# Reshaping an antibody Fv against a transcriptional regulator

The starting design is an antibody Fv that sits against the helices of a transcriptional regulator.

Target sequence: MEKSIARNISEARRIETWLHSQITEMGTTNVAKVAGVNKSTVSRWREKLVPNMSLLLAILLANREAGKGDMEA

Starting design: VH: QVQLVQSGAEVKKPGASVKVSCKASGYTFTSSYMVWVRQAPGQGLEWMGDLLPLIDLKFYSENFKGRVTMTRDTSTSTVYMELSSLRSEDTAVYYCARLRTSIGLILHWGQGTLVTVSS VL: DIQMTQSPSSLSASVGDRVTITCQASQDINNHLSWYQQKPGKAPKLLIYYADSLADGVPSRFSGSGSGQDYTLTISSLQPEDFATYYCLQGFDPPLTFGQGTKLEIK

The two are predicted to dock like this:
Amino acid sequence: MEKSIARNISEARRIETWLHSQITEMGTTNVAKVAGVNKSTVSRWREKLVPNMSLLLAILLANREAGKGDMEA
Amino acid sequence: QVQLVQSGAEVKKPGASVKVSCKASGYTFTSSYMVWVRQAPGQGLEWMGDLLPLIDLKFYSENFKGRVTMTRDTSTSTVYMELSSLRSEDTAVYYCARLRTSIGLILHWGQGTLVTVSS
Amino acid sequence: DIQMTQSPSSLSASVGDRVTITCQASQDINNHLSWYQQKPGKAPKLLIYYADSLADGVPSRFSGSGSGQDYTLTISSLQPEDFATYYCLQGFDPPLTFGQGTKLEIK
């Protein structure tokens, strides 16, 4: 497994857990109300959108760090 | 040059709280995780949590049972760690450090802040 | 969480000796292993990253090796300034976890 890919998957899982906790803290009903969608739509977001967003965020954050070569040890 | 400058040493009584600051310079503050690590006298290094300032993304060690709170001020490039309900076993040097997430590496360490908890 | 078991906890050696310190991870960490040196009253200093890459300014007598779950720090010819405590760190799977440290005393 390539270096960046494996680490990004691990980081993505942690971010995903965090996003779920934020949705839970606010409440799915309140998220749905503010977004103008049904609660079932928020549930579908938790199943698909949240995992995909978490991976994308992990990749983008890692790429920003890699582009700063003078920041390496 | 990257610098992480922490607030000065503190002496506290059990039950009190302490808030340690860490001011960053020399890199893009918002897009690198800041990690907090502590070290009790004669002991090893213990991860407490980390925070990504860009979106206030934070993760805490379960070992502290919710006694740790991390915050940031992007206008001053400063991260804060607050430990509440202090106990004598919380006596330690507290470090902030910059994490390079792409390879899971701590690059730069603050100078450390000694917090002493005594009755 | 990934557990890091570092050994030995302490050792004494003479100047010029070859010293090895090991870390074992509770699961494969895909070479996301770094080594730090810490002297009394100072913050840790990076020695080795990604299992075997030498950090800038670190003497070539320091080397790292290993893969999977088992990693080694080697000092090929011990110098008086190498008196310190050494820590490994896994950065593969959050949260970050450290080995318990190896205190190196020089006779």

Numbering is sequential along each chain. H: and L: mark the antibody's heavy and light chains, and unprefixed residues belong to the target. The structures and the changes in binding are all computed, and none has been confirmed by measurement.

H:Asp50 forms a salt bridge with Arg14, while H:Leu52, H:Leu57 and H:Phe59 cover a hydrophobic patch of Ile15, Trp18 and Leu61. CDR-H3 hydrogen-bonds to Glu65, and the light chain lies along Lys3, Arg7 and Ser10.

## H:T28W/L:A55I

Does this pair bind more or less avidly than the starting design? About equally, by prediction. In CDR-H1, a hydrogen bond to Lys68 gives way to tryptophan packing against it, perhaps an even trade. L:55 makes no lasting contact with either side chain. The starting sequence remains the working design.

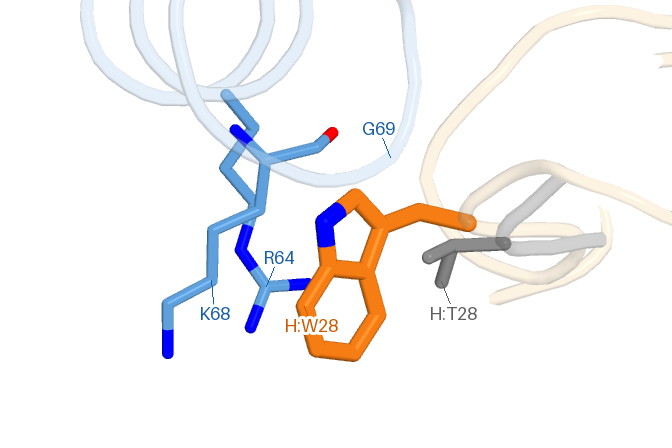
H:T28W near Arg64, Lys68 and Gly69, with the old side chain gray, the new one orange and target residues blue. The close-ups each come from a single predicted structure, whose polar contacts are dashed; some don't hold up in repeat predictions, and the text doesn't count them.

## H:G26Y

Would H:G26Y impair recognition? No, predicted recognition holds steady. The CDR-H1 glycine has no stable contact to lose, and the variant's pose is too uncertain to show what tyrosine does. The mutation is set aside.

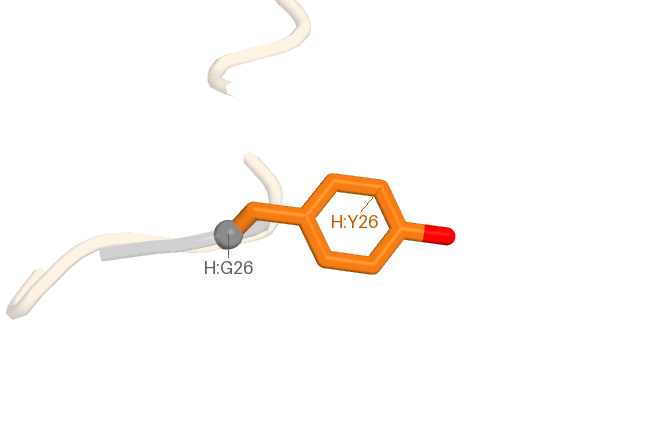
H:G26Y, with no target residue close enough to draw.

## L:L96F

Does L:L96F weaken or strengthen binding? It is predicted to strengthen it, and is kept. The CDR-L3 leucine makes no steady contact, whereas phenylalanine packs against Arg7, and aromatic rings often suit arginine's flat, charged end. L:Asp93 also gains a salt bridge with Arg13, though L:Gly91 loses its backbone hydrogen bond to Arg7.

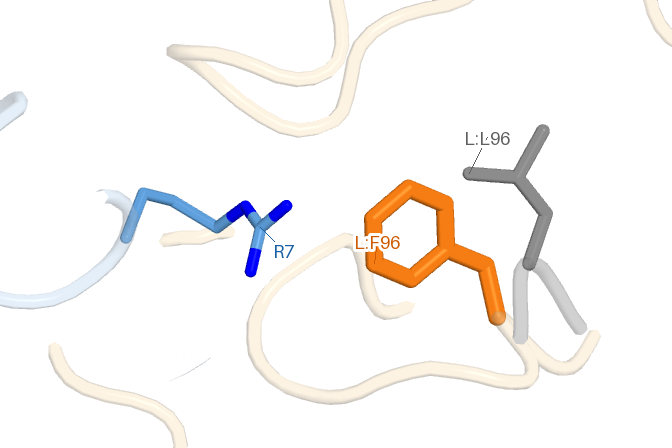
L:L96F beside Arg7.

## H:L57F/H:G104P/L:F96P

Is this variant more or less avid than the working design? Less, by prediction, so it is dropped. No reliable pose emerges. The mutations alter the leucine against Trp18, stiffen CDR-H3 near Arg7 and remove the ring just gained there, so any of them could be responsible.

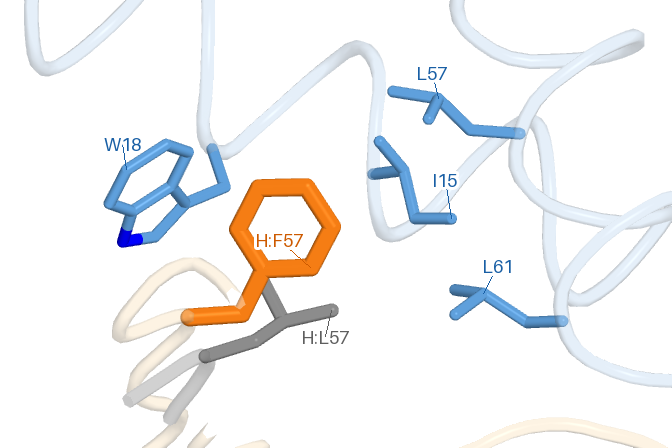
H:L57F among Ile15, Trp18, Leu57 and Leu61 of the target.

## H:S31D/L:D56Y

Is it true that this pair would hurt recognition? No, recognition is predicted to improve, and both mutations carry forward. In CDR-H1, serine's hydrogen bond to Arg64 becomes an aspartate salt bridge, while L:56 has no steady contact before or after. The charge pairing is the likelier explanation, but it is not tested alone, and the L:Asp93 bridge to Arg13 disappears.

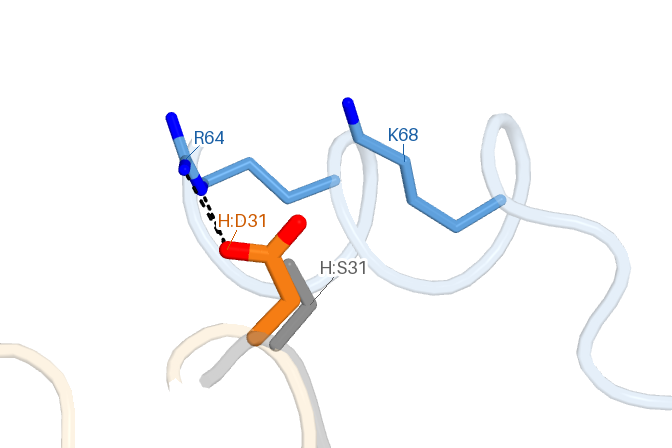
H:S31D near Arg64 and Lys68.

## H:L52F/H:L57I/L:G91W

Do these mutations loosen or tighten binding? They loosen it greatly in the prediction, and are discarded. The CDR-H2 leucines had fitted against Leu61, Ile15 and Trp18, and L:Gly91 had grazed Arg7. Added bulk or altered branching may crowd these sites, but there is no trustworthy pose to check.

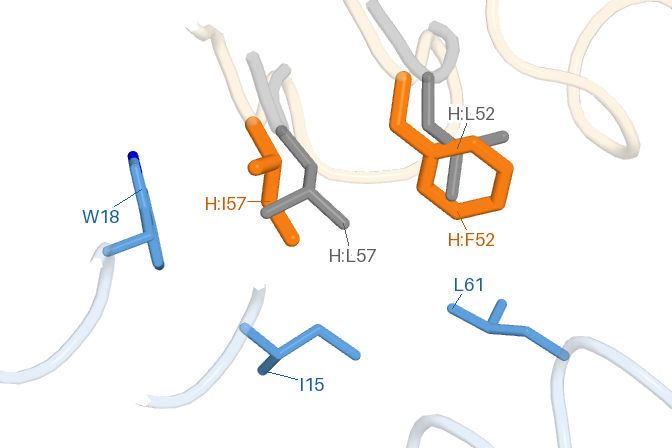
H:L57I and H:L52F near Ile15, Trp18 and Leu61.

## H:D50N

Does H:D50N bind more or less avidly? Far less, by prediction, so aspartate stays. Asparagine has nearly the same shape but no charge to form the salt bridge with Arg14. Although the variant's pose is uncertain, this lone mutation suggests that the CDR-H2 charge is central.

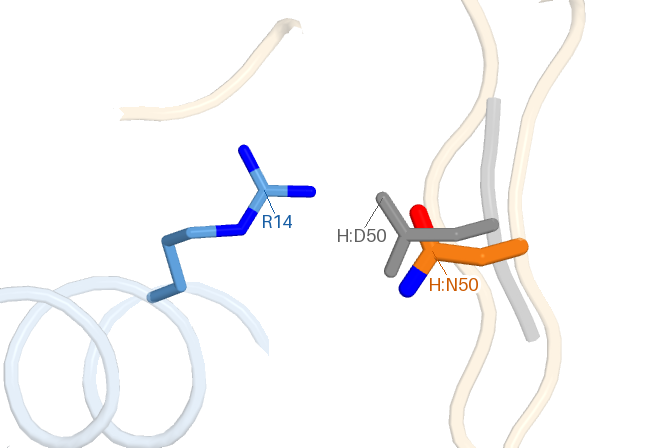
H:D50N beside Arg14.

## H:F59Y

Would H:F59Y impair recognition? Yes, predicted recognition suffers, and phenylalanine stays. Tyrosine still packs on Arg14 and adds hydrogen bonds to the backbone of Arg14 and Ile15. However, both it and H:Leu57 stop packing against Ile15. The hydroxyl may cost more in hydrophobic fit than its bonds repay.

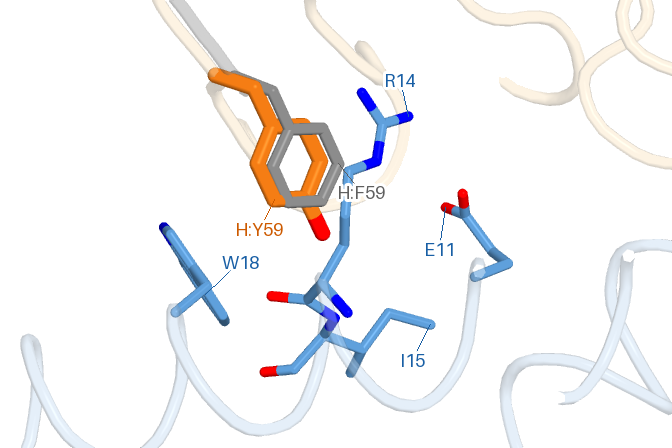
H:F59Y with Glu11, Arg14, Ile15 and Trp18.

## H:D50E/H:L107R/L:Y49T

Does this combination weaken or strengthen binding? The prediction is weaker binding, so it is rejected. Glutamate preserves the Arg14 salt bridge, but the other mutations give up the packing of H:Leu107 and L:Tyr49 against Met71, and the new arginine only brushes Glu72. Either that loss or the longer acid could explain the result.

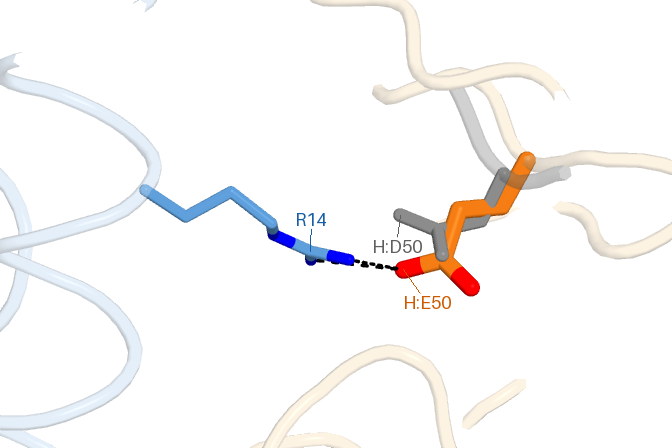
H:D50E beside Arg14.

## H:R100L/H:L105G

Is this variant more or less avid? Much less, by prediction, and it is dropped. In CDR-H3, H:Arg100 had rested against Glu65 and H:Leu105 against Met71. The mutations remove a complementary charge and a hydrophobic side chain together, and no dependable pose helps separate their effects.

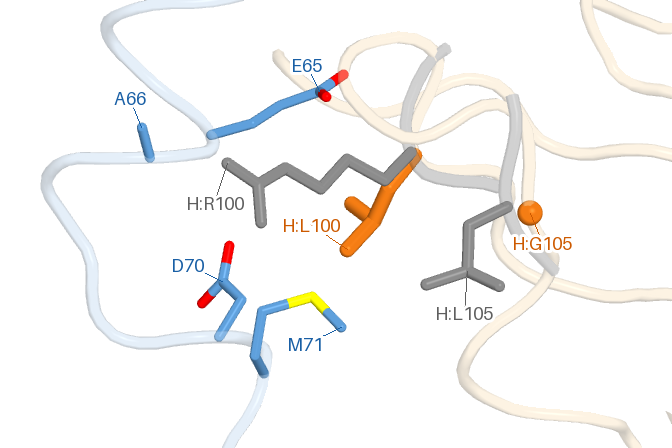
H:R100L and H:L105G near Glu65, Ala66, Asp70 and Met71.

## H:L57M

Would methionine at H:57 harm recognition? No, it is predicted to help, and joins the working design. It packs on Ile15 and Trp18 just as leucine does, so those contacts do not explain the gain. Its flexible, unbranched chain may fit more comfortably. Elsewhere, L:His32 and L:Gly91 engage Arg7 as L:Pro94 lets go.

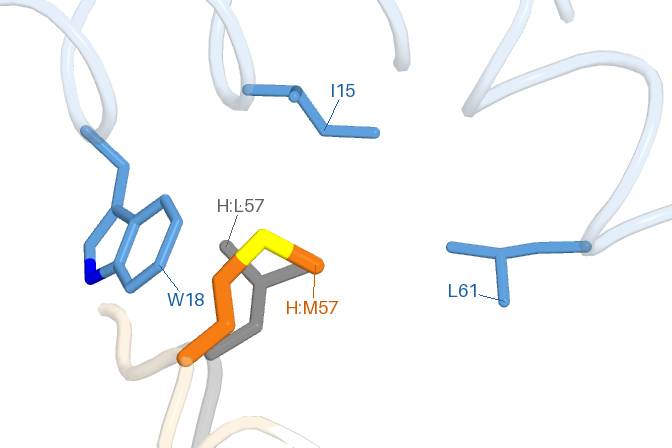
H:L57M with Ile15, Trp18 and Leu61.

## H:G26Y/L:N30D/L:P94N

Do these mutations weaken or strengthen binding? They strengthen it in the prediction, and all are kept. H:Tyr26 makes no steady contact, and L:30 still only skims Ser4. In CDR-L3, asparagine retains proline's packing on Arg14 and adds hydrogen bonds to Arg7 and Ser10. That plausibly suits this polar face, though no design isolates it.

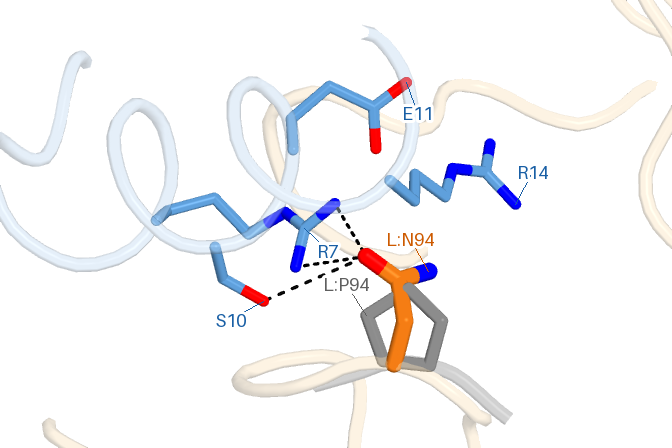
L:P94N among Arg7, Ser10, Glu11 and Arg14.

## H:I55T/H:S102E/L:Y49L

Does this variant bind more or less avidly? Far less, by prediction, so it is discarded. H:Ile55 had packed on Trp18 and L:Tyr49 on Met71, while H:Ser102 sat against Ala62 and hydrogen-bonded to Glu65. Glutamate there could repel Glu65, but with several changes and no reliable pose, that remains an inference.

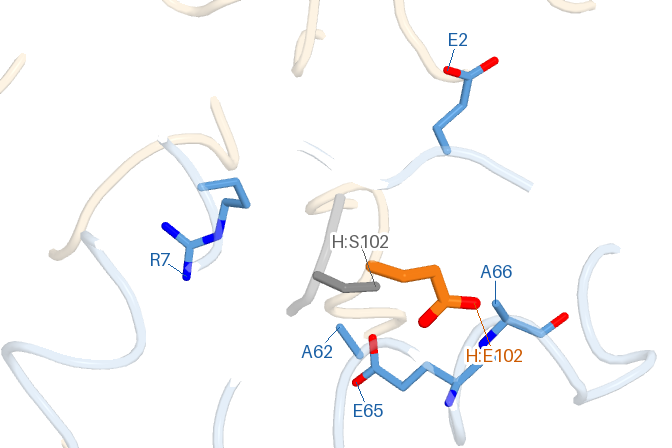
H:S102E laid onto the working design's pose, near Arg7, Ala62, Glu65 and Ala66.

## H:D56E

Is it true that H:D56E would impair recognition? No, the prediction is about level, and aspartate stays. Either acid only grazes Trp18 from CDR-H2, so the extra length seems to offer little.

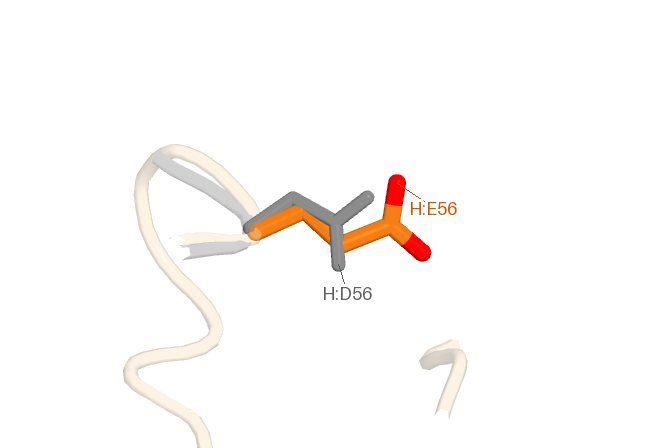
H:D56E, with no target residue within drawing range.

## H:T101H

Does H:T101H loosen or tighten binding? It is predicted to loosen it, and is rejected. Histidine keeps threonine's hydrogen bonds to Glu11 and Arg14 and adds packing on both, but loses the side-chain bond to Arg7. Neighboring H:Arg100 also loses hold of Lys68 and Met71, hinting that the larger ring disturbs CDR-H3.

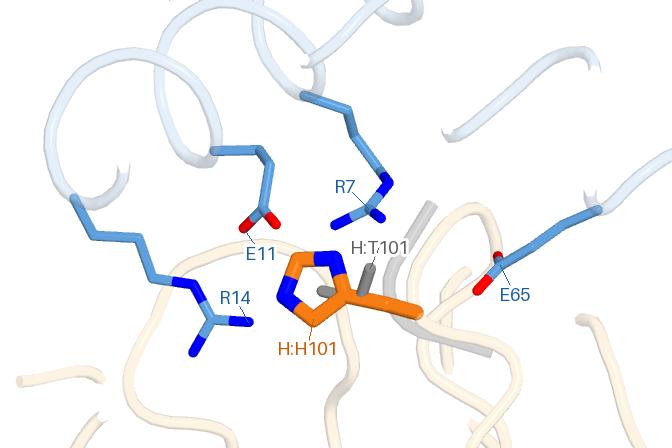
H:T101H among Arg7, Glu11, Arg14 and Glu65.

## H:L99Y/H:L105I/L:G91L

Is this variant more or less avid than the working design? More, by prediction, and it is kept. The new side chains touch little: H:Tyr99 brushes Glu11 and Arg14 instead of Glu65, L:Leu91 brushes Ser10 instead of Arg7, and H:Ile105 gives up Met71.

The pose shifts, however. H:Gln1 and H:Tyr26 now form backbone hydrogen bonds with Met71, H:Val2 packs on Asp70, and H:Arg98 no longer crowds the like-charged Lys68. The gain may come from this repositioning, which cannot be assigned to one mutation.

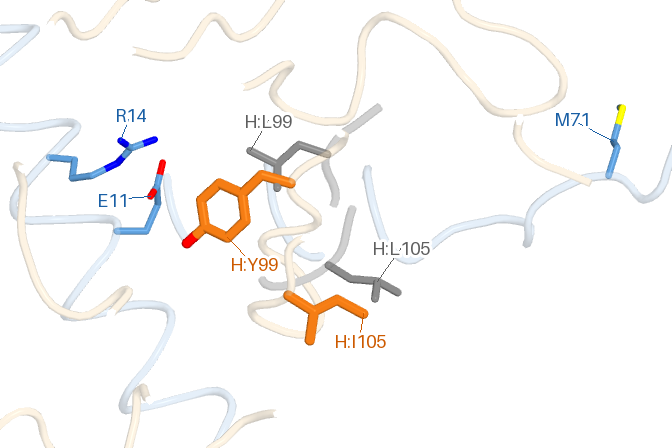
H:L99Y and H:L105I with Glu11, Arg14 and Met71.

## What the target wants

That last design is the best overall, with a confidently modelled interface and far better predicted binding than the start.

Final design: VH: QVQLVQSGAEVKKPGASVKVSCKASYYTFTDSYMVWVRQAPGQGLEWMGDLLPLIDMKFYSENFKGRVTMTRDTSTSTVYMELSSLRSEDTAVYYCARYRTSIGIILHWGQGTLVTVSS VL: DIQMTQSPSSLSASVGDRVTITCQASQDIDNHLSWYQQKPGKAPKLLIYYADSLAYGVPSRFSGSGSGQDYTLTISSLQPEDFATYYCLQLFDNPFTFGQGTKLEIK

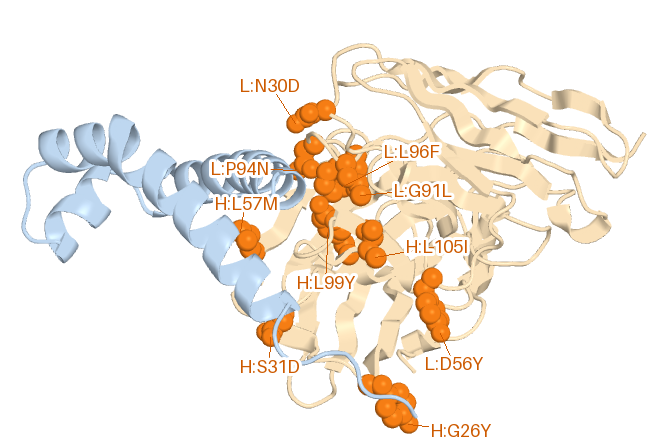
The final complex, with the target pale blue, the binder pale orange and side chains changed from the start as orange spheres.

The predictions favor complementary charges, most clearly aspartate at H:50 against Arg14. In the final model, H:Asp31 also pairs with Arg64, L:Asp93 with Arg13, and H:Arg98 and H:Arg100 with Glu65.

The Ile15, Trp18 and Leu61 patch favors well-fitted hydrophobic side chains: methionine at H:57 and phenylalanine at H:59, alongside H:Leu52 and H:Ile55. The polar face from Arg7 to Arg14 suits phenylalanine at L:96 and probably asparagine at L:94, while CDR-H3 appears best served by small polar residues at H:101 and H:102.

The predictions argue against neutralizing H:50, adding a hydroxyl at H:59 or putting histidine at H:101. Aromatics at H:52 or H:57, prolines at H:104 or L:96, and an acid at H:102 also deserve caution, though each is seen only in combination with other mutations.